Student: The target is the bacterial iron-sulfur cluster assembly protein CyaY: MDDKEFSALAEAALARIEAALEAAEADIDFELAAGGVLEVEFADGSKIVVNRHGVAREIWVAARSGGFHFRWDGNVWRDTRDNAELMDKLSLLASQQAGAQLILR

The starting design is a 65-residue minibinder: RRRRRGESPASRRWAMAFQLASNYIYLRKKAGEVSEEEVRRFIRRHAPEADREELMEIARIFINS

Computed backbone of the complex, before any changes:
């Protein structure tokens, strides 16, 4: 995967996450900063940070429960440890920090 | 709720510092070991004081992941 391909796929992933956050009915605040860093803040003050990591060719997620790394498998972004799909894992992590079920599609 | 509108110089500086720190962490881990003290020094060098605590909190998560 070259830099141009990674950038396009990662930008699309962040845009999808933003759209899902906007559509969610939740007490959360978020902002996508320049350079591909998305910061999400929950009502209890906890955060999830999603960034594209160009050097690693990964999407990195920092959540209360820990750090997670995703790679493109040719079809979807997969967690490098347990193979979970990115939006599914984010839904789980966001649900944990929101204290209620939150589905990001 | 989207919190900020448009890009400000402060937002761009934060994002740039964050990306530099995450790249630094990745490269140091690949080279063997990265310490919180090394990353804290890097953040002090590249980020405004107002942003350093938040950046270090996130960096600590990635150091340990």
């Amino acid at each position: 995967m070259d830099d141009k391909e990674f950038s396009a796929l990662a930008e699309a992933a962040l845009a999808r996450i933003e759209a899902a956050l906007e559509a969610a009915e939740a007490d959360i605040d978020f902002e996508l900063a320049a350079g591909g860093v998305l910061e999400v803040e929950f009502a209890d003050g906890s955060k999830i940070v999603v960034n594209r990591h160009g050097v690693a060719r990964e999407i990195w997620v920092a959540a209360r429960s820990g750090g997670f790394h995703f790679r493109w498998d040719g079809n979807v972004w997969r967690d490098t440890r347990d193979n979970a799909e990115l939006m599914d894992k984010l839904s789980l992590l966001a649900s944990q920090q929101a204290g209620a079920q939150l589905i990001l599609r | 709720r989207r919190r900020r509108r448009g890009e400000s110089p402060a937002s761009r500086r934060w994002a740039m510092a964050f990306q530099l720190a995450s790249n630094y962490i990745y490269l140091r881990k690949k080279a063997g070991e990265v310490s919180e003290e090394e990353v804290r020094r890097f953040i002090r060098r590249h980020a405004p004081e107002a942003d350093r605590e938040e950046l270090m909190e996130i960096a600590r998560i990635f150091i340990n992941s």

How does it sit on the target?

Tutor: Every structure and binding outcome here is predicted, not measured. The binder's arginine-rich tail pairs its backbone with target I28 and F30 and forms salt bridges with nearby glutamates. Helix 1 lays W14, F18, Q19, S22, N23 and Y26 across the target's sheet and adjoining loops. Helix 3 adds E54, I58, I61 and F62, and the terminal S65 meets target G67, H69 and R81.

Student: What is the verdict on R4Y with W14D?

Tutor: Detrimental, by prediction. Binder Y4 rests on target E31, which the arginine only grazed, but D14 gives up the tryptophan's packing against target V37. Trading a large hydrophobic ring for a negative charge near an acidic surface may outweigh the new contact.

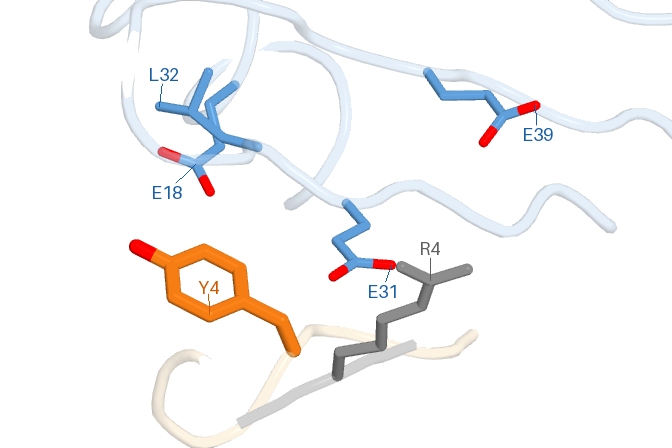
R4Y is shown near target E18, E31 and E39, with the old side chain gray, the new one orange and target residues blue. Throughout, dashed lines are the polar contacts of just the one model drawn; a bond that most other predictions lack is treated as absent in the text.

Student: How do N23E and S65P change binding?

Tutor: They sharply erode predicted binding. Binder E23 loses the asparagine's contact with target V55. Proline, lacking serine's hydroxyl, keeps target G67 and R81 but neither touches nor hydrogen-bonds to H69. Either loss could matter.

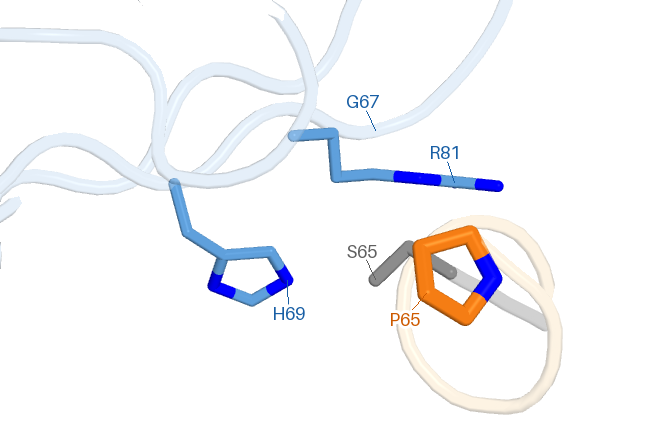
S65P is shown with target G67, H69 and R81.

Student: Does the variant with R1H and I61S bind less well than the best design so far?

Tutor: Yes, it is expected to bind less well. Binder H1 abandons the backbone pairing with target I28 and F30 for L21 and E22. Binder S61 keeps target A62 and gains a backbone bond to G67, but leaves G66, and probably covers this patch less well than isoleucine.

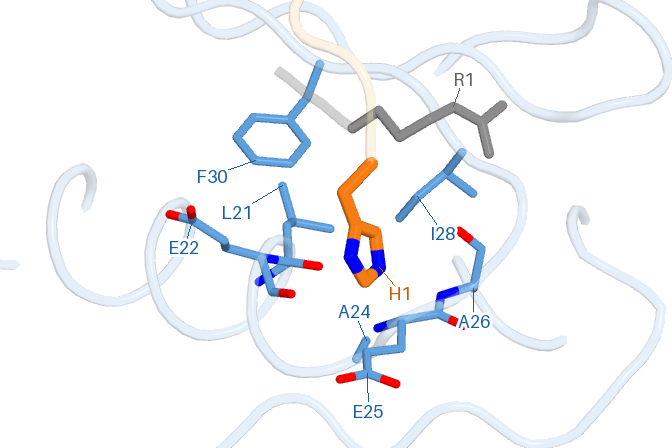
R1H is shown with target L21, E22, I28 and F30.

Student: Is Q19G with F62L an improvement?

Tutor: No, a predicted regression. Glycine loses the glutamine's hydrogen bonds to the backbone of target G35 and R52 and its packing on V37, and may also loosen the helix. Binder L62 still touches target W60 and A62 but no longer V61.

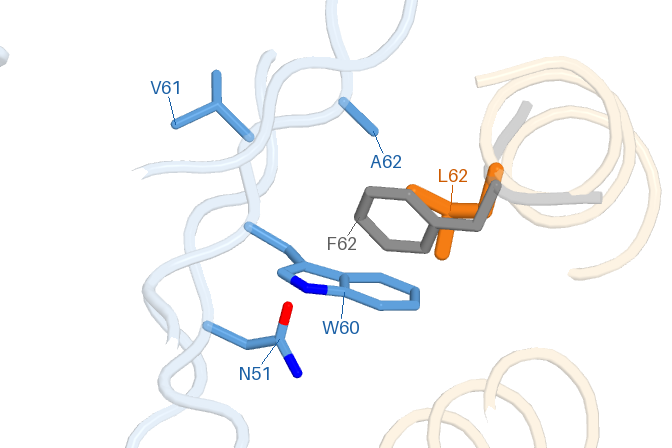
F62L is shown with target W60, V61 and A62.

Student: What is the verdict on R4K with E7G?

Tutor: Neutral in the predictions, so the starting design stays. Binder R4 only brushed target E31, and K4, E7 and G7 make no lasting contact. The tail loses its R1 bond to target F30 and its salt bridge to target E18 without evident cost.

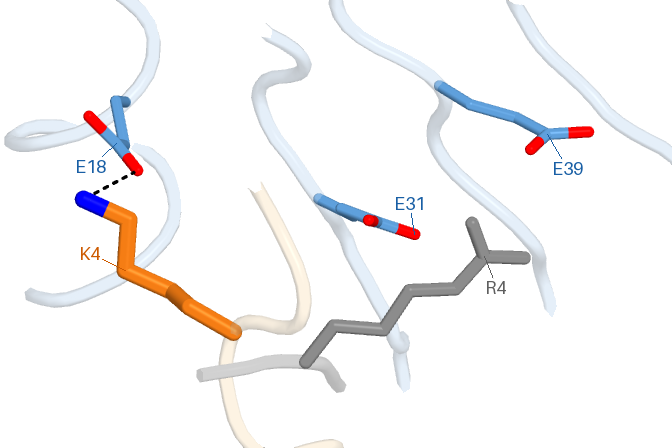
R4K is shown with target E18, E31 and E39.

Student: What do W14F and E54L do to binding?

Tutor: They weaken modelled binding. The smaller ring at binder position 14 hardly reaches target V37. L54 removes a repulsion with target E39, but also the salt bridge to K47. Binder R1 loses its backbone pairing too, so the cause is hard to assign.

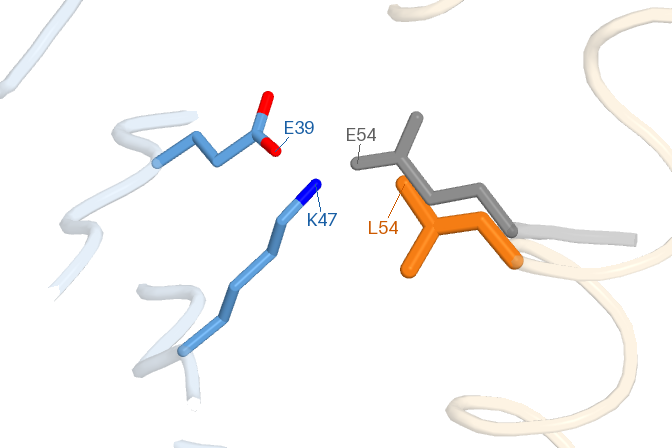
E54L is shown with target E39 and K47.

Student: Does the variant with E7S and S22A bind less well?

Tutor: Yes, less well, as computed. Binder position 7 stays out of contact. A22 retains the backbone hydrogen bond to target H53 but loses the serine's packing on W60, and the tail's R1 again comes unpaired. Serine may fit this partly polar spot better.

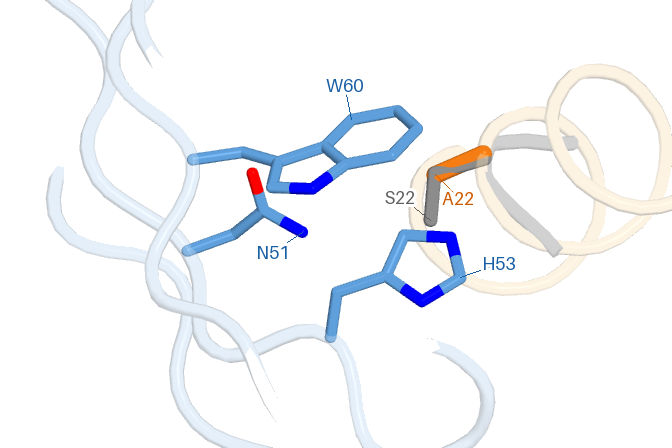
S22A is shown with target N51, H53 and W60.

Student: Do R12L and S65H improve binding?

Tutor: No, predicted binding falls. Binder position 12 only skims target A34 with either side chain. H65 touches target G66 and G67 and keeps the backbone bond to R81, but loses H69, which makes it the likelier cause.

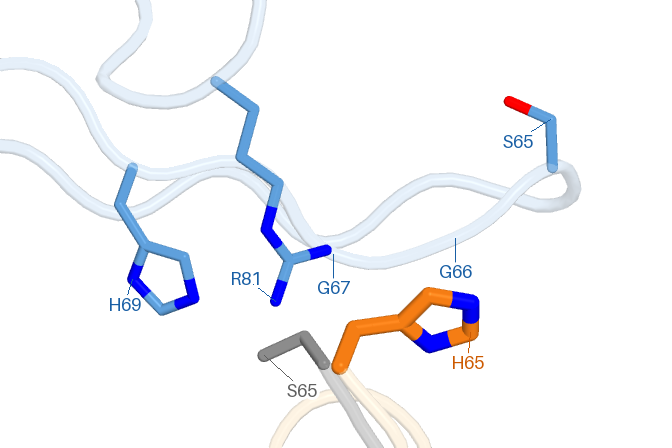
Binder S65H is shown with target G66, G67, H69 and R81.

Student: And the verdict on F18L with N23D?

Tutor: Computed to be neutral, so neither is kept. Binder L18 holds target V37 and N51 but lets go of V49. D23 stays on target V55 and adds hydrogen bonds and packing with H53. The loss and gain may cancel, or both may be minor.

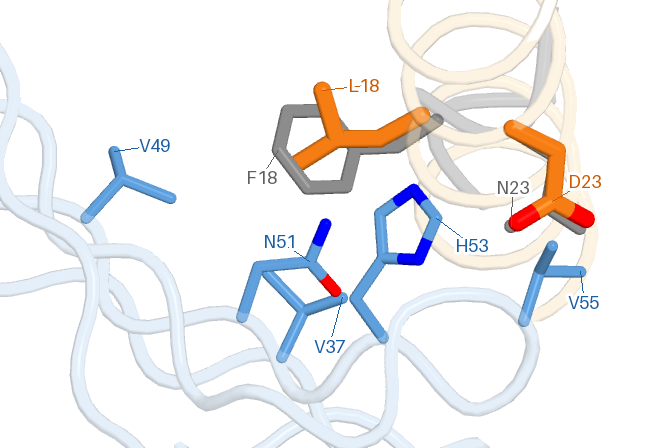
F18L and N23D are shown with target V37, V49, N51, H53 and V55.

Student: How do S11I and Q19Y affect binding?

Tutor: They greatly reduce predicted binding. Binder I11 settles on target E31, which serine scarcely reached. However, Y19 loses the glutamine's bonds to target G35 and R52 and its contact with V37, and binder R1 comes unpaired. A bulky ring probably cannot replace an amide so near the target's backbone.

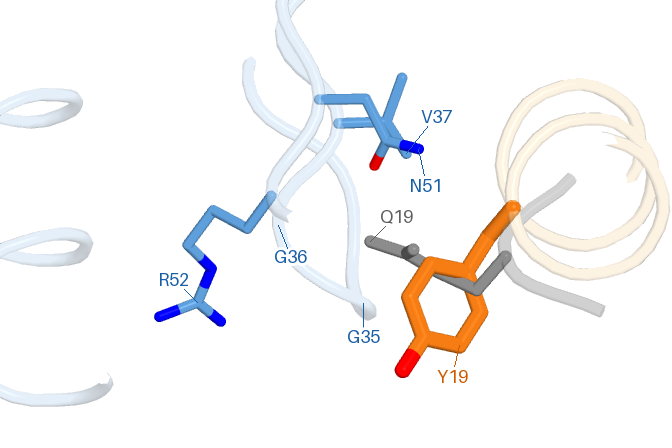
Q19Y is shown with target G35, V37, N51 and R52.

Student: Does the variant with S22K and S65F bind less well?

Tutor: Yes, far less well by prediction. The binder cannot be placed reliably, so there are no new contacts to interpret. Its two serines sat against target W60 and H69, and much larger side chains may not fit there.

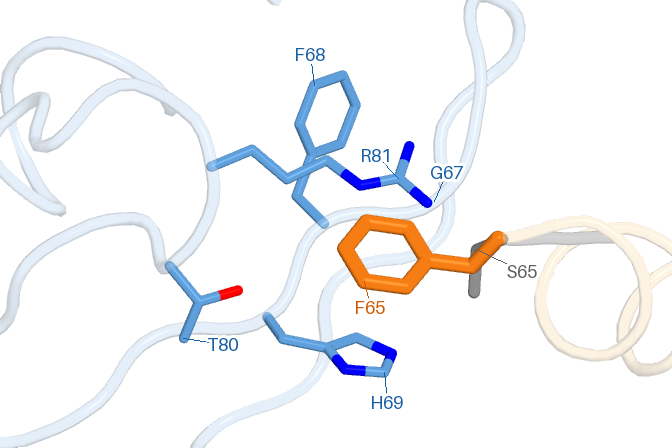
S65F is shown with target G67, H69 and R81.

Student: Is N23F with S65Q an improvement?

Tutor: No, a large predicted regression. Binder F23 keeps target V55 and adds H53. Q65 keeps target G67 and H69 but loses the backbone bond to R81, while binder Q19 loses its bond to target R52. These modest shifts do not fully explain the drop.

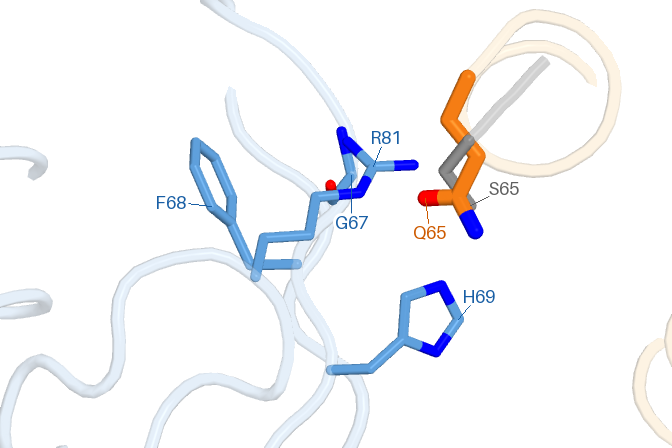
S65Q is shown with target G67, H69 and R81.

Student: What is the verdict on E7N with S11W?

Tutor: Beneficial, by prediction, and this becomes the best design so far. Where binder S11 only grazed target E31 and A33, tryptophan lies against both and against E39. Its broad ring can cover alanine and the glutamates' carbon stems. Position 7 still makes no steady contact, so W11 is the more plausible contributor, though the pair does not isolate it.

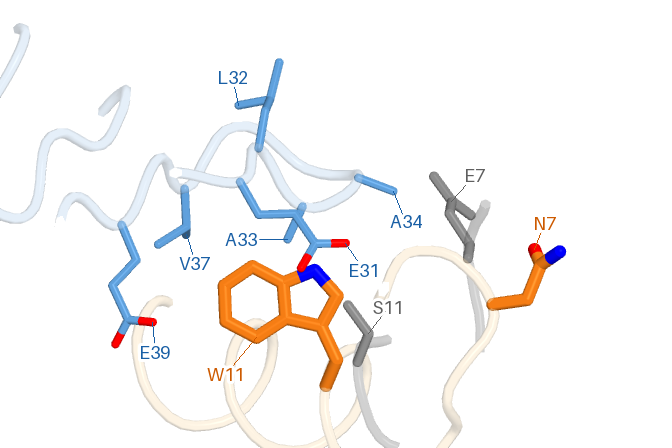
S11W and E7N are shown with target E31, A33 and E39.

Student: On that design, what do R1Q and R2K do?

Tutor: They leave predicted binding as it is and are not kept. Binder Q1 preserves the backbone pairing with target I28 and F30, which needs no arginine side chain, and adds a bond to D29. K2, still positive, keeps the salt bridge to target E18 and the packing on F30.

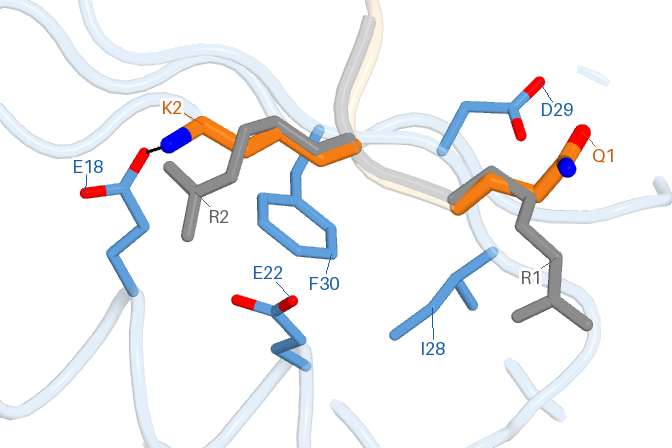
R1Q and R2K are shown with target E18, I28, D29 and F30.

Student: Does the variant with F18V and Q19N bind less well than the best design so far?

Tutor: No, it is predicted to bind better, and both changes are carried forward. Binder V18 keeps only target V37, giving up V49 and N51. N19 keeps the hydrogen bonds to target G35 and N51 but drops R52 and V37. Meanwhile binder W14 gains target E39 and V49. Shorter side chains may let the helix settle more snugly, though neither can be credited alone.

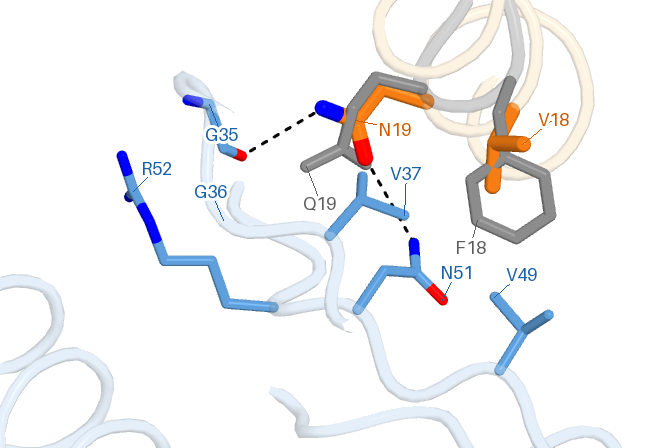
Q19N and F18V are shown with target G35, V37, V49 and N51.

Student: Are R1Q and R2K an improvement on this new background?

Tutor: No, modelled binding is neither better nor worse, so the arginines stay. Binder Q1 again keeps the pairing and adds target D29. K2 bridges to target E18 alone, where arginine also reached E22, suggesting that second bridge is dispensable.

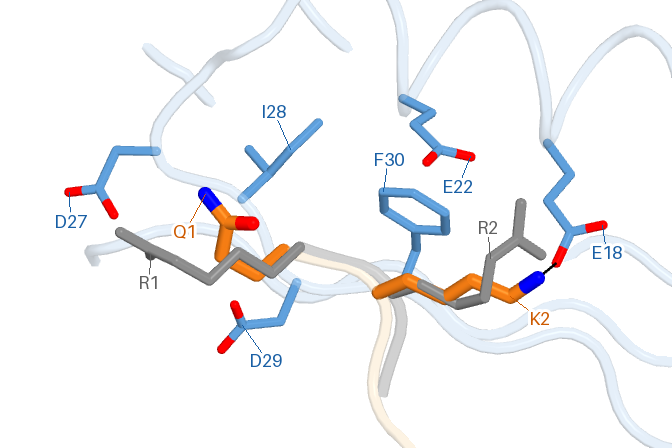
R1Q and R2K are shown with target E18, E22, D29 and F30.

Student: What is the verdict on R1Q with Y24F?

Tutor: Neutral, as computed, and neither is adopted. Binder Q1 holds target I28 and F30 as arginine did, and its extra bond to D29 brings no evident gain. Position 24 has no steady target contact with or without its hydroxyl.

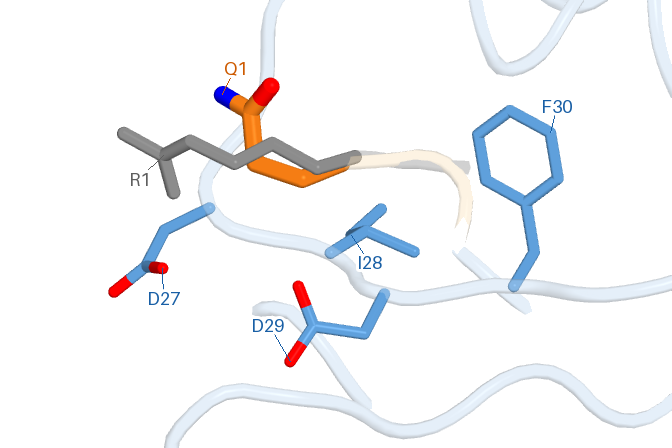
R1Q is shown with target I28, D29 and F30.

Student: How do R2K and N23I change binding?

Tutor: Expected binding stays about level, so neither is kept. Binder K2 retains target E18 and F30 but not E22. I23 stays on target V55 and replaces a hydrogen bond to H53 with packing, so this site appears to accept a nonpolar side chain too.

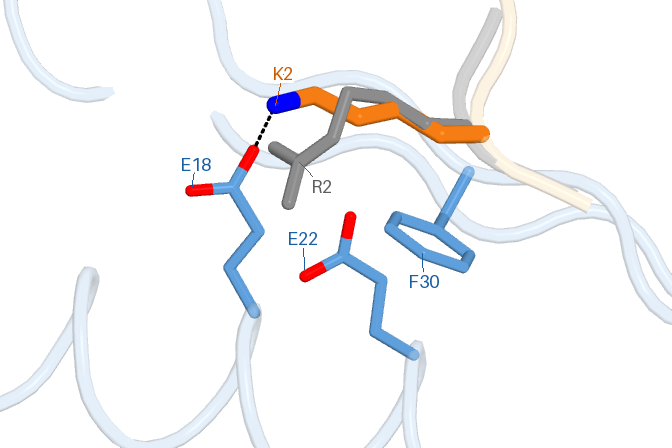
R2K is shown with target E18, E22 and F30.

Student: Which design comes out best overall?

Tutor: The one carrying E7N, S11W, F18V and Q19N: RRRRRGNSPAWRRWAMAVNLASNYIYLRKKAGEVSEEEVRRFIRRHAPEADREELMEIARIFINS

It is predicted to bind far better than the starting design, with a confidently modelled interface.

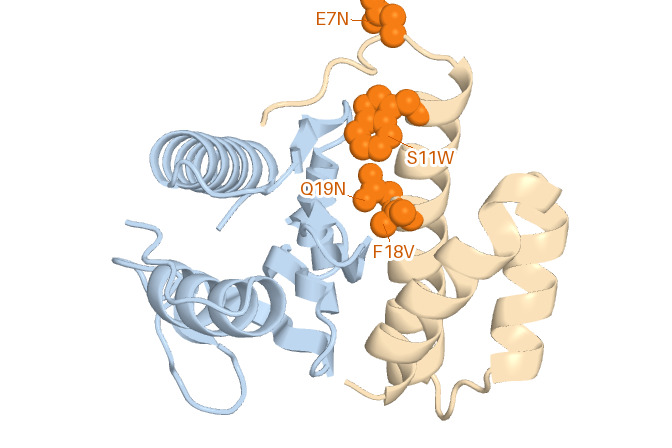
The whole final complex is shown with the target pale blue, the binder pale orange and the side chains that differ from the start as orange spheres.

Student: So what does this target want from a binder?

Tutor: The predictions favor a positive tail along the target's acidic edge, pairing its backbone with target I28 and F30. Glutamine is tolerated at binder position 1 and lysine at 2.

On helix 1, they favor tryptophans at 11 and 14, covering target E31, A33, V37, E39 and V49. They also favor a compact hydrophobic residue at 18 together with a short amide at 19 that bonds to target G35 and N51. Serine suits 22 and 65, while 23 accepts asparagine, aspartate or isoleucine. Binder Y26, I58, I61 and F62 supply packing around target V49, W60 and A62, and binder E54 pairs with target K47, although Y26 and I58 are never varied.

As for what to avoid, the predictions disfavor variants that shrink binder W14, I61 or F62, put glycine or tyrosine at 19, or replace S22, E54 or especially S65. Because the changes all come in pairs, each of these preferences remains an inference.